# A minibinder against an ArsR-type helix-turn-helix protein

The starting design was a 63-residue, three-helix minibinder, modelled against a bacterial HTH arsR-type domain-containing protein.

Target sequence: MWHRSTVTVLLAINPYFYYIGNMEENDVIRSLAALAHSLRLQVFRMLVVAGPTGMTPGAIAEQLDVPGATLSFHLKELMNAHLVTQERDGRNLIYRAAYDHMDALLGFLTANCCQGEACLEADTTACKC

Starting binder sequence: SPLQEVLDRAARFPRELRQAVIGVLKTFREQVATGLVPARSERPRRGFVAALDESIAFLERAQ

The two are predicted to dock like this:
């Protein structure tokens, strides 16, 4: 769905400079809940490893040895949580990990390091992560 | 803080869901520690691992 919310999503896909202002607690909870399932976590890990190439649903289903309908349900859950994207490439569907969402999620989850402040000072070991 | 609000909510999950969330955080920790996850942050990898370990410990204590 591409409408005015697309701009907000694009602003949220970059690293730590946006996580404080754009990724809210409810978004994080939804992402964690979506990943808190063994099959969904396996799918997500595979797509992270596959990188920008992504994977077809047939390749995913074959590697995980699961029925296509089962996989389709879990891919939809991951997409609803913005963890996975789908693209049509000719006759094939290609699924990819949403790397910018993942970067924002990691930025949020590590905000307690250095008490959430960037280590921009002239030095050095001010942030003892 | 926003992170602490999320951790507090996750701490009140039923035990099985809370354990699954801990597993997700450990998976992220492993991916960050081994460099499998592309990161654009200039923060050292060790710092990300330490932050995730702190959150994991918090949820483990909530049991």
């Amino acid at each position: 769905m591409w409408h005015r919310s697309t701009v907000t999503v694009l602003l949220a896909i970059n690293p730590y400079f946006y996580y404080i202002g754009n990724m809210e607690e409810n978004d994080v909870i939804r992402s964690l809940a979506a990943l808190a399932h063994s099959l969904r976590l396996q799918v997500f890990r595979m797509l992270v490893v596959a990188g920008p190439t992504g994977m077809t649903p047939g390749a995913i289903a074959e590697q995980l040895d699961v029925p296509g309908a089962t996989l389709s349900f879990h891919l939809k859950e991951l997409m609803n949580a913005h963890l996975v994207t789908q693209e049509r490439d000719g006759r094939n569907l290609i699924y990819r990990a949403a790397y910018d969402h993942m970067d924002a999620l990691l930025g949020f989850l590590t905000a307690n390091c250095c008490q959430g402040e960037a280590c921009l000072e002239a030095d050095t070991t001010a942030c003892k992560c | 803080s926003p992170l602490q609000e999320v951790l507090d909510r996750a701490a009140r999950f039923p035990r099985e869901l809370r354990q699954a969330v801990i597993g997700v955080l450990k998976t992220f920790r492993e991916q960050v520690a081994t460099g499998l996850v592309p990161a654009r942050s200039e923060r050292p990898r060790r710092g990300f691992v330490a932050a995730l370990d702190e959150s994991i410990a918090f949820l483990e204590r909530a049991q």

Binder helix 1 lay across the target's Glu25, Val28, Ile29 and Phe108. Helix 2 ran past target Ala36 and Leu41, setting its own Phe28 among the target's Leu35, Leu105, Leu106 and Leu109. Helix 3 rested against target Thr110 and Cys113.

The structures and binding effects described here, however plausible, were computed rather than measured. Each candidate was built on, and compared with, the best design up to that point, called the working design.

## The surfaces around target Ala36, Glu25 and Thr110

The first candidate changed binder valine 21 to glutamate, which was expected to weaken the complex greatly. Val21, on helix 2, had only grazed target Leu32 and Ala36, yet the variant could not be placed reliably on the target. A carboxylate is costly to remove from water, so it probably suited these nonpolar surroundings poorly.

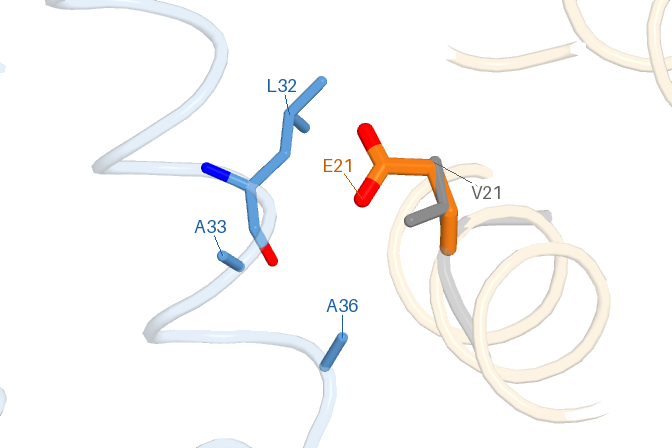
Valine 21 to glutamate, overlaid on the earlier pose, with the old side chain gray, the new one orange, and target Leu32, Ala33 and Ala36 blue. These views use one predicted model apiece and draw its polar contacts as dashes; the discussion ignores those that don't recur across predictions.

With alanine 20 to tyrosine and alanine 51 to leucine in place, predicted binding was far weaker than for the working design. Binder Ala20 had sat against target Ala36, and binder Ala51 against target Thr110 and Cys113. No dependable arrangement emerged for the variant. Either larger side chain may have crowded a close fit.

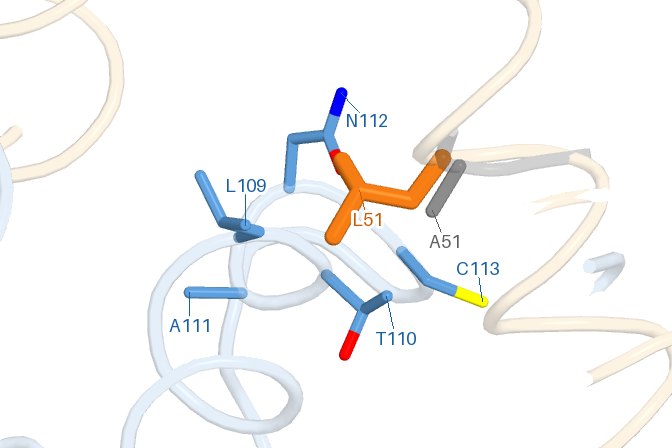
Alanine 51 to leucine, overlaid on the earlier pose beside target residues Leu109 through Cys113.

The variant combining glutamate 5 to arginine with phenylalanine 48 to methionine was a keeper, predicted to bind far better. On helix 1, Glu5 had skirted the like-charged target Glu25, whereas Arg5 lay against it and formed a salt bridge. On helix 3, Met48 kept Phe48's contact with target Thr110 but lost that with Tyr16. Turning repulsion into attraction was a plausible explanation, although neither substitution was tested alone. Both entered the working design.

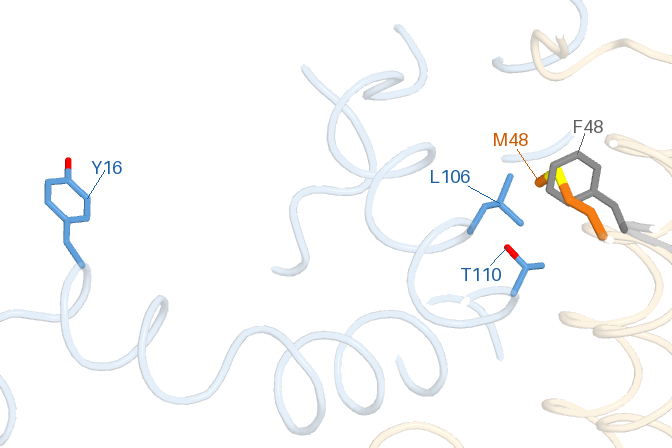
Phenylalanine 48 to methionine, with target Tyr16, Leu106 and Thr110.

## The binder's loops and adjoining helices

Engineering phenylalanine 13 to proline into the binder was predicted to make it a much looser partner. Phe13, in the loop after helix 1, had leaned on target Ile29, and the variant found no convincing placement. Proline restricts the backbone and lacks an amide hydrogen, so it may have distorted the loop besides removing the aromatic contact.

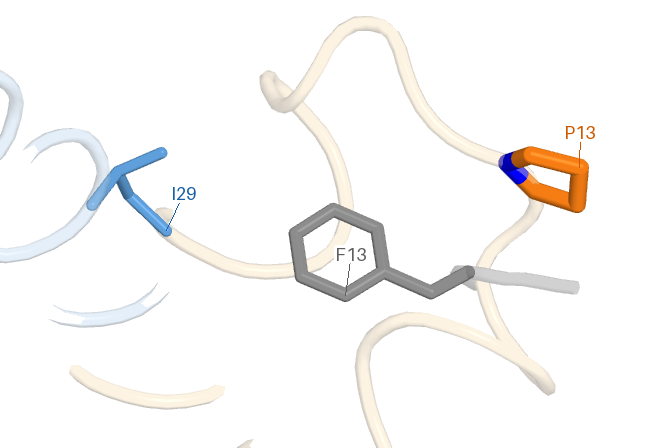
Phenylalanine 13 to proline, overlaid on the earlier pose beside target Ile29.

The binder bearing leucine 36 to tyrosine and leucine 52 to lysine was modelled to engage the target far less tightly than the working design. It also sat differently. Loop residue Leu36 had brushed target Val48 and Val49, while Tyr36 met target Gly51 and Pro52 and hydrogen-bonded to the backbone of target Ala50. On helix 3, Leu52 had contacted target Leu109 and Thr110, but Lys52 made no lasting contact. Losing that nonpolar support may have outweighed the new hydrogen bond.

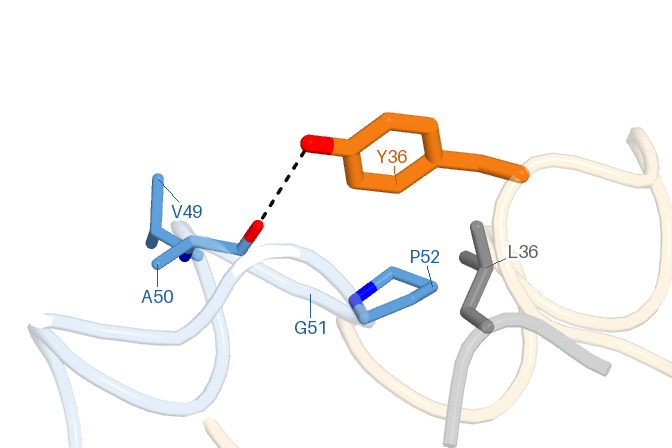
Leucine 36 to tyrosine, with the old binder overlaid on the new pose near target Val49, Ala50, Gly51 and Pro52.

Changing glycine 23 to phenylalanine was expected to weaken the complex. Gly23, on helix 2, had scarcely reached target Leu41, and the new ring rested against it. That added contact did not explain the decline, and the glycine stayed.

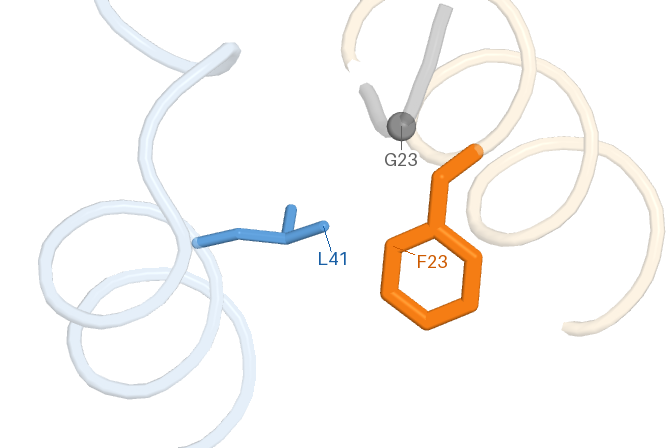
Glycine 23 to phenylalanine, beside target Leu41.

## Helix 3 and the target's C-terminal tail

With proline 44 to histidine in place, predicted binding was stronger than for the working design. Pro44 had touched target Cys119 and Leu120, whereas His44 made a backbone-to-backbone hydrogen bond with target Cys129. Elsewhere, binder Ala51 gained contact with target Cys113, and binder Val32 lost target Leu106. Replacing proline provides a backbone amide hydrogen, so the benefit may have come partly from the main chain. His44 was carried forward.

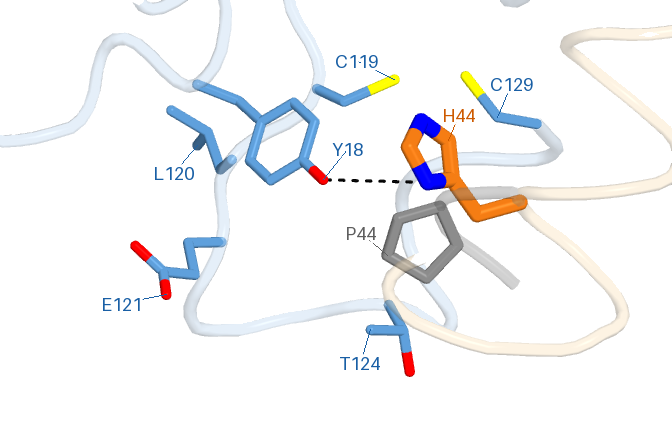
Proline 44 to histidine, with target residues including Cys119, Leu120 and Cys129.

The variant pairing histidine 44 to phenylalanine with glycine 47 to proline was one to drop, with far worse computed binding. Phe44 met target Cys114 and Leu120 in place of the Cys129 hydrogen bond, and position 47 traded glancing contacts with target Cys113 and Cys129 for one with Leu120. The binder shifted: its Met48 reached target Phe17, but its Phe28 left target Leu35, its Leu36 left target Val48, and its Glu30 lost a salt bridge to target Arg45. Phenylalanine also has an amide hydrogen, so its ring, or a proline disturbing helix 3, may have spoiled the geometry.

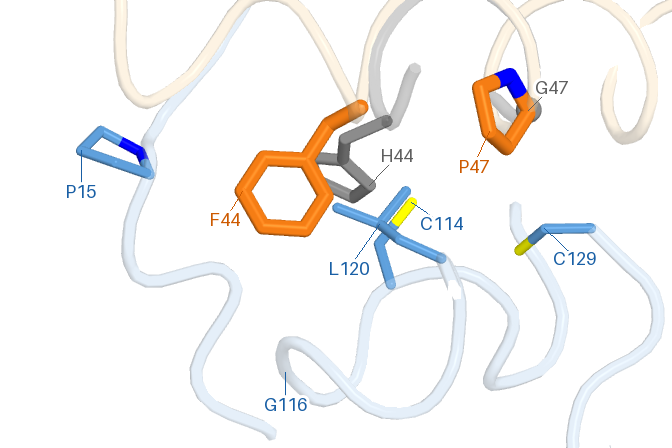
Histidine 44 to phenylalanine and glycine 47 to proline, with the old binder overlaid on the new pose near target Cys114, Leu120 and Cys129.

## The target's leucine-rich surface and its borders

Introducing leucine 25 to lysine was predicted to give the target a far looser partner. Leu25, on helix 2, had nestled against target Leu109, and the variant yielded no trustworthy complex. Lysine probably brought a charge where a hydrocarbon side chain was needed.

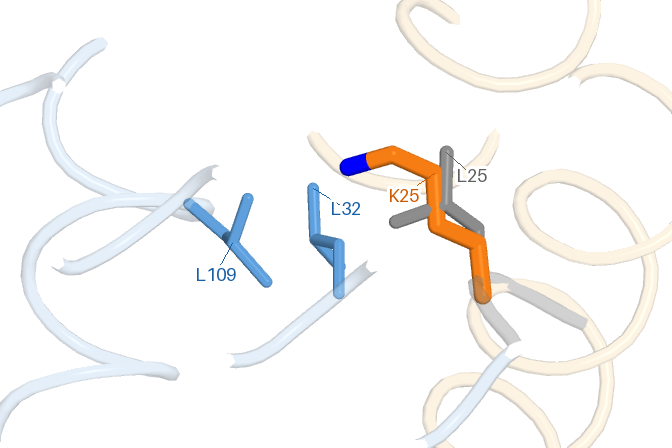
Leucine 25 to lysine, overlaid on the earlier pose beside target Leu32 and Leu109.

The binder carrying arginine 5 to lysine and valine 24 to isoleucine was computed to hold the target much less tightly than the working design. Lys5 still touched target Glu25, but without the salt bridge. Ile24 kept Val24's contacts with target Leu35, Ala36 and Leu41 and added Leu32. Binder Phe28 gained target Phe44, while binder Val6 and Phe13 lost target Ile29. Both substitutions were conservative, yet lysine may have paired less well, or the extra bulk at position 24 may have nudged helix 1 away.

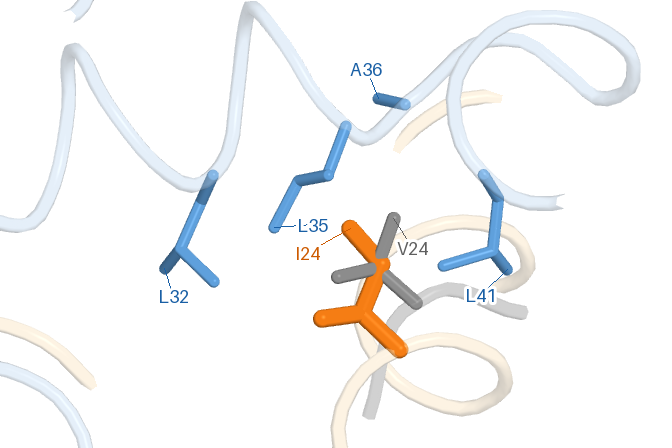
Valine 24 to isoleucine, among target Leu32, Leu35, Ala36 and Leu41.

Together, phenylalanine 13 to methionine and leucine 52 to phenylalanine were expected to leave the complex about as strong as before. Met13 touched target Ile29 more lightly than Phe13 had, while Phe52 kept target Thr110 and added Leu106 and Leu109. The binder's Val24, Glu30 and Ala51 lost their respective links to target Ala36, Arg45 and Cys113. Gains and losses may have cancelled, and neither substitution was retained.

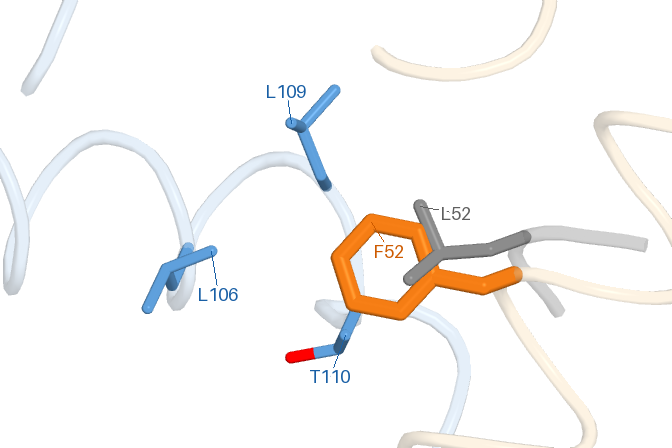
Leucine 52 to phenylalanine, with target Leu106, Leu109 and Thr110.

With phenylalanine 28 to tyrosine in place, modelled binding was much weaker than for the working design. The ring still contacted target Met102, Leu105, Leu106 and Leu109, but no longer Leu35. Binder Val24 lost target Ala36, and binder Val32 regained target Leu106. Tyrosine adds only a hydroxyl, but burying that polar group in such a greasy pocket was probably costly.

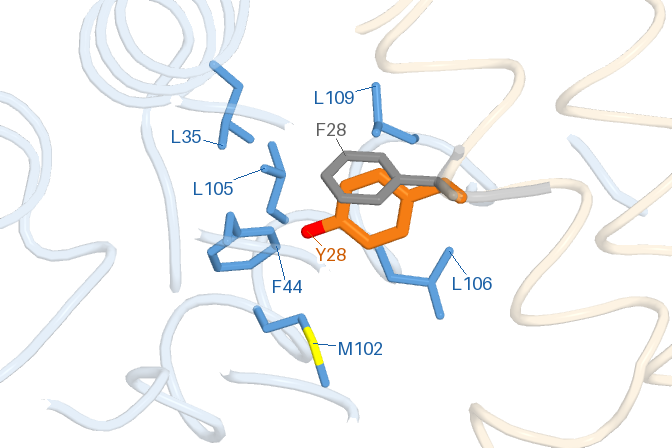
Phenylalanine 28 to tyrosine, among target Leu35, Phe44, Met102, Leu105, Leu106 and Leu109.

The variant with alanine 51 to leucine alone was dropped, being predicted to bind far worse. Leu51 kept alanine's contact with target Thr110 but lost Cys113. Binder Val32 and Leu52 picked up target Leu106 and Leu109, respectively, while binder Val24 lost target Ala36. Helix 3 seemed to need a small residue here. This substitution could also have accounted for the earlier result with tyrosine 20, leaving that tyrosine's own effect unknown.

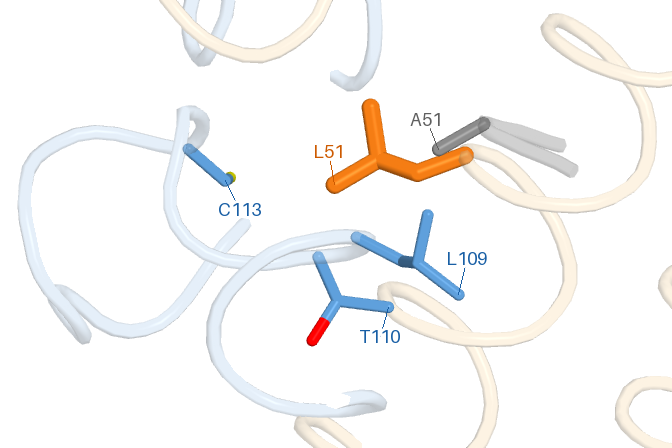
Alanine 51 to leucine, beside target Leu109, Thr110 and Cys113.

## Helix 1 and the flanks of helix 2

Building serine 1 to leucine into the binder was expected to make it a looser partner. Ser1 had lightly touched target Asn112, whereas Leu1 found no consistent contact, although binder Val32 regained target Leu106. These small changes offered no clear explanation, and serine remained.

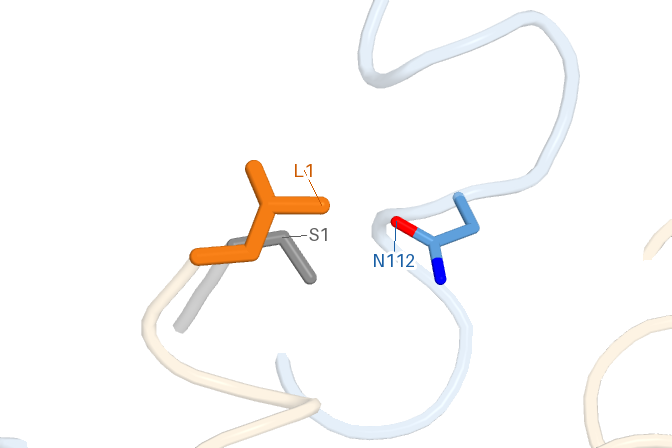
Serine 1 to leucine, near target Asn112.

The binder bearing arginine 5 to isoleucine and valine 6 to methionine was predicted to engage the target far less tightly than the working design. Arg5 had paired with target Glu25, and Val6 had fitted among target Glu25, Val28, Ile29 and Phe108. The variant's position on the target was uncertain. Isoleucine cannot form a salt bridge and methionine may have overfilled the space, but their effects could not be separated.

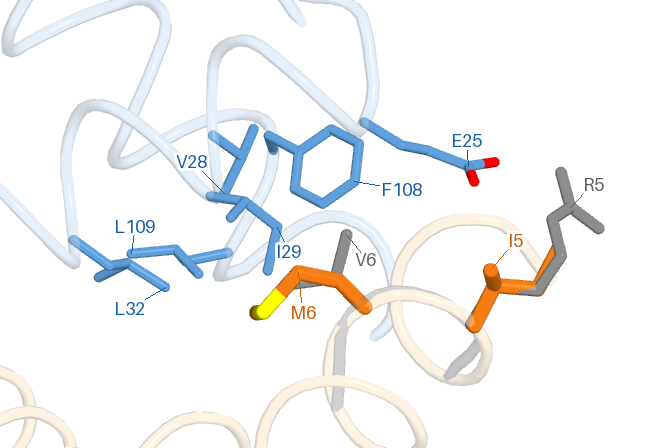
Arginine 5 to isoleucine and valine 6 to methionine, overlaid on the earlier pose near target Glu25, Val28, Ile29 and Phe108.

Changing alanine 20 to isoleucine along with leucine 36 to tryptophan was expected to weaken the complex severely. In the working design, Ala20 met target Ala36, and Leu36 lay against target Val48 and Val49. No reliable bound arrangement was obtained for the variant. Added bulk at either site was a possible cause.

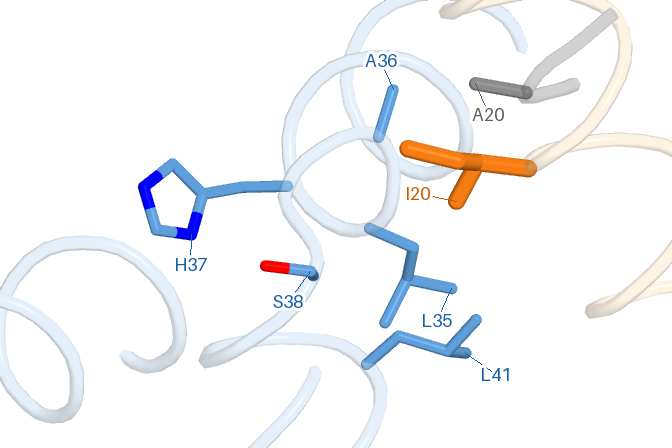
Alanine 20 to isoleucine, with target Leu35, Ala36, His37, Ser38 and Leu41.

The leucine 3 to tryptophan variant was set aside, with far poorer predicted binding. Trp3 kept Leu3's contacts with target Phe108 and Leu109 and added Val28, while binder Val32 and Val37 gained target Leu106 and Met102, respectively. However, the binder's Pro2, Leu25 and Leu36 lost their respective contacts with target Glu25, Leu109 and Val48. The large indole ring apparently found room at the expense of the wider fit.

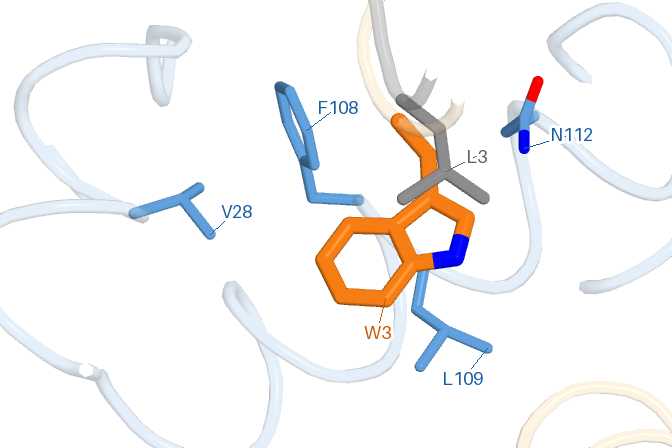
Leucine 3 to tryptophan, with target Val28, Phe108, Leu109 and Asn112.

## The interface as a whole

The best design overall carried glutamate 5 to arginine, proline 44 to histidine and phenylalanine 48 to methionine. It was predicted to bind far better than the start, with a confidently modelled interface.

Final binder sequence: SPLQRVLDRAARFPRELRQAVIGVLKTFREQVATGLVPARSERHRRGMVAALDESIAFLERAQ

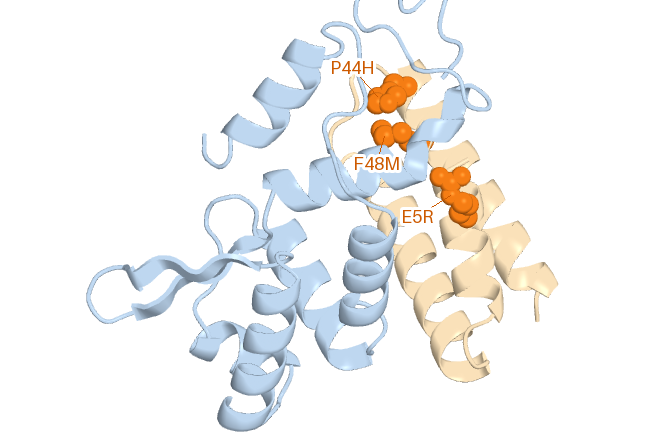
The final complex, with the target pale blue, the binder pale orange, and the substituted binder side chains Arg5, His44 and Met48 as orange spheres.

The predictions favored a closely fitted nonpolar center: binder Phe28 in the target's leucine-rich pocket, supported by Val21, Val24 and Leu25. The binder's Leu3, Val6 and Phe13 covered the patch around target Ile29 and Phe108. Near target Thr110, they favored a small residue at binder position 51 and probably a hydrophobic one at 52.

Around that center, they favored arginine at binder position 5, facing target Glu25, though its gain was seen only together with Met48. They also favored histidine at position 44, whose backbone bonded to target Cys129. The binder's Arg9, Glu30 and Arg40 made polar links to target Asn26, Arg45 and Tyr18, respectively, but were never varied.

The predictions argued against the charges tried at binder positions 21 and 25, a hydroxyl at 28, proline at 13, and the larger side chains tried at 1, 3, 23 and 51. Extra contacts alone did not ensure better predicted binding, which seemed to depend on side chains matching both the space and the polarity of their sites.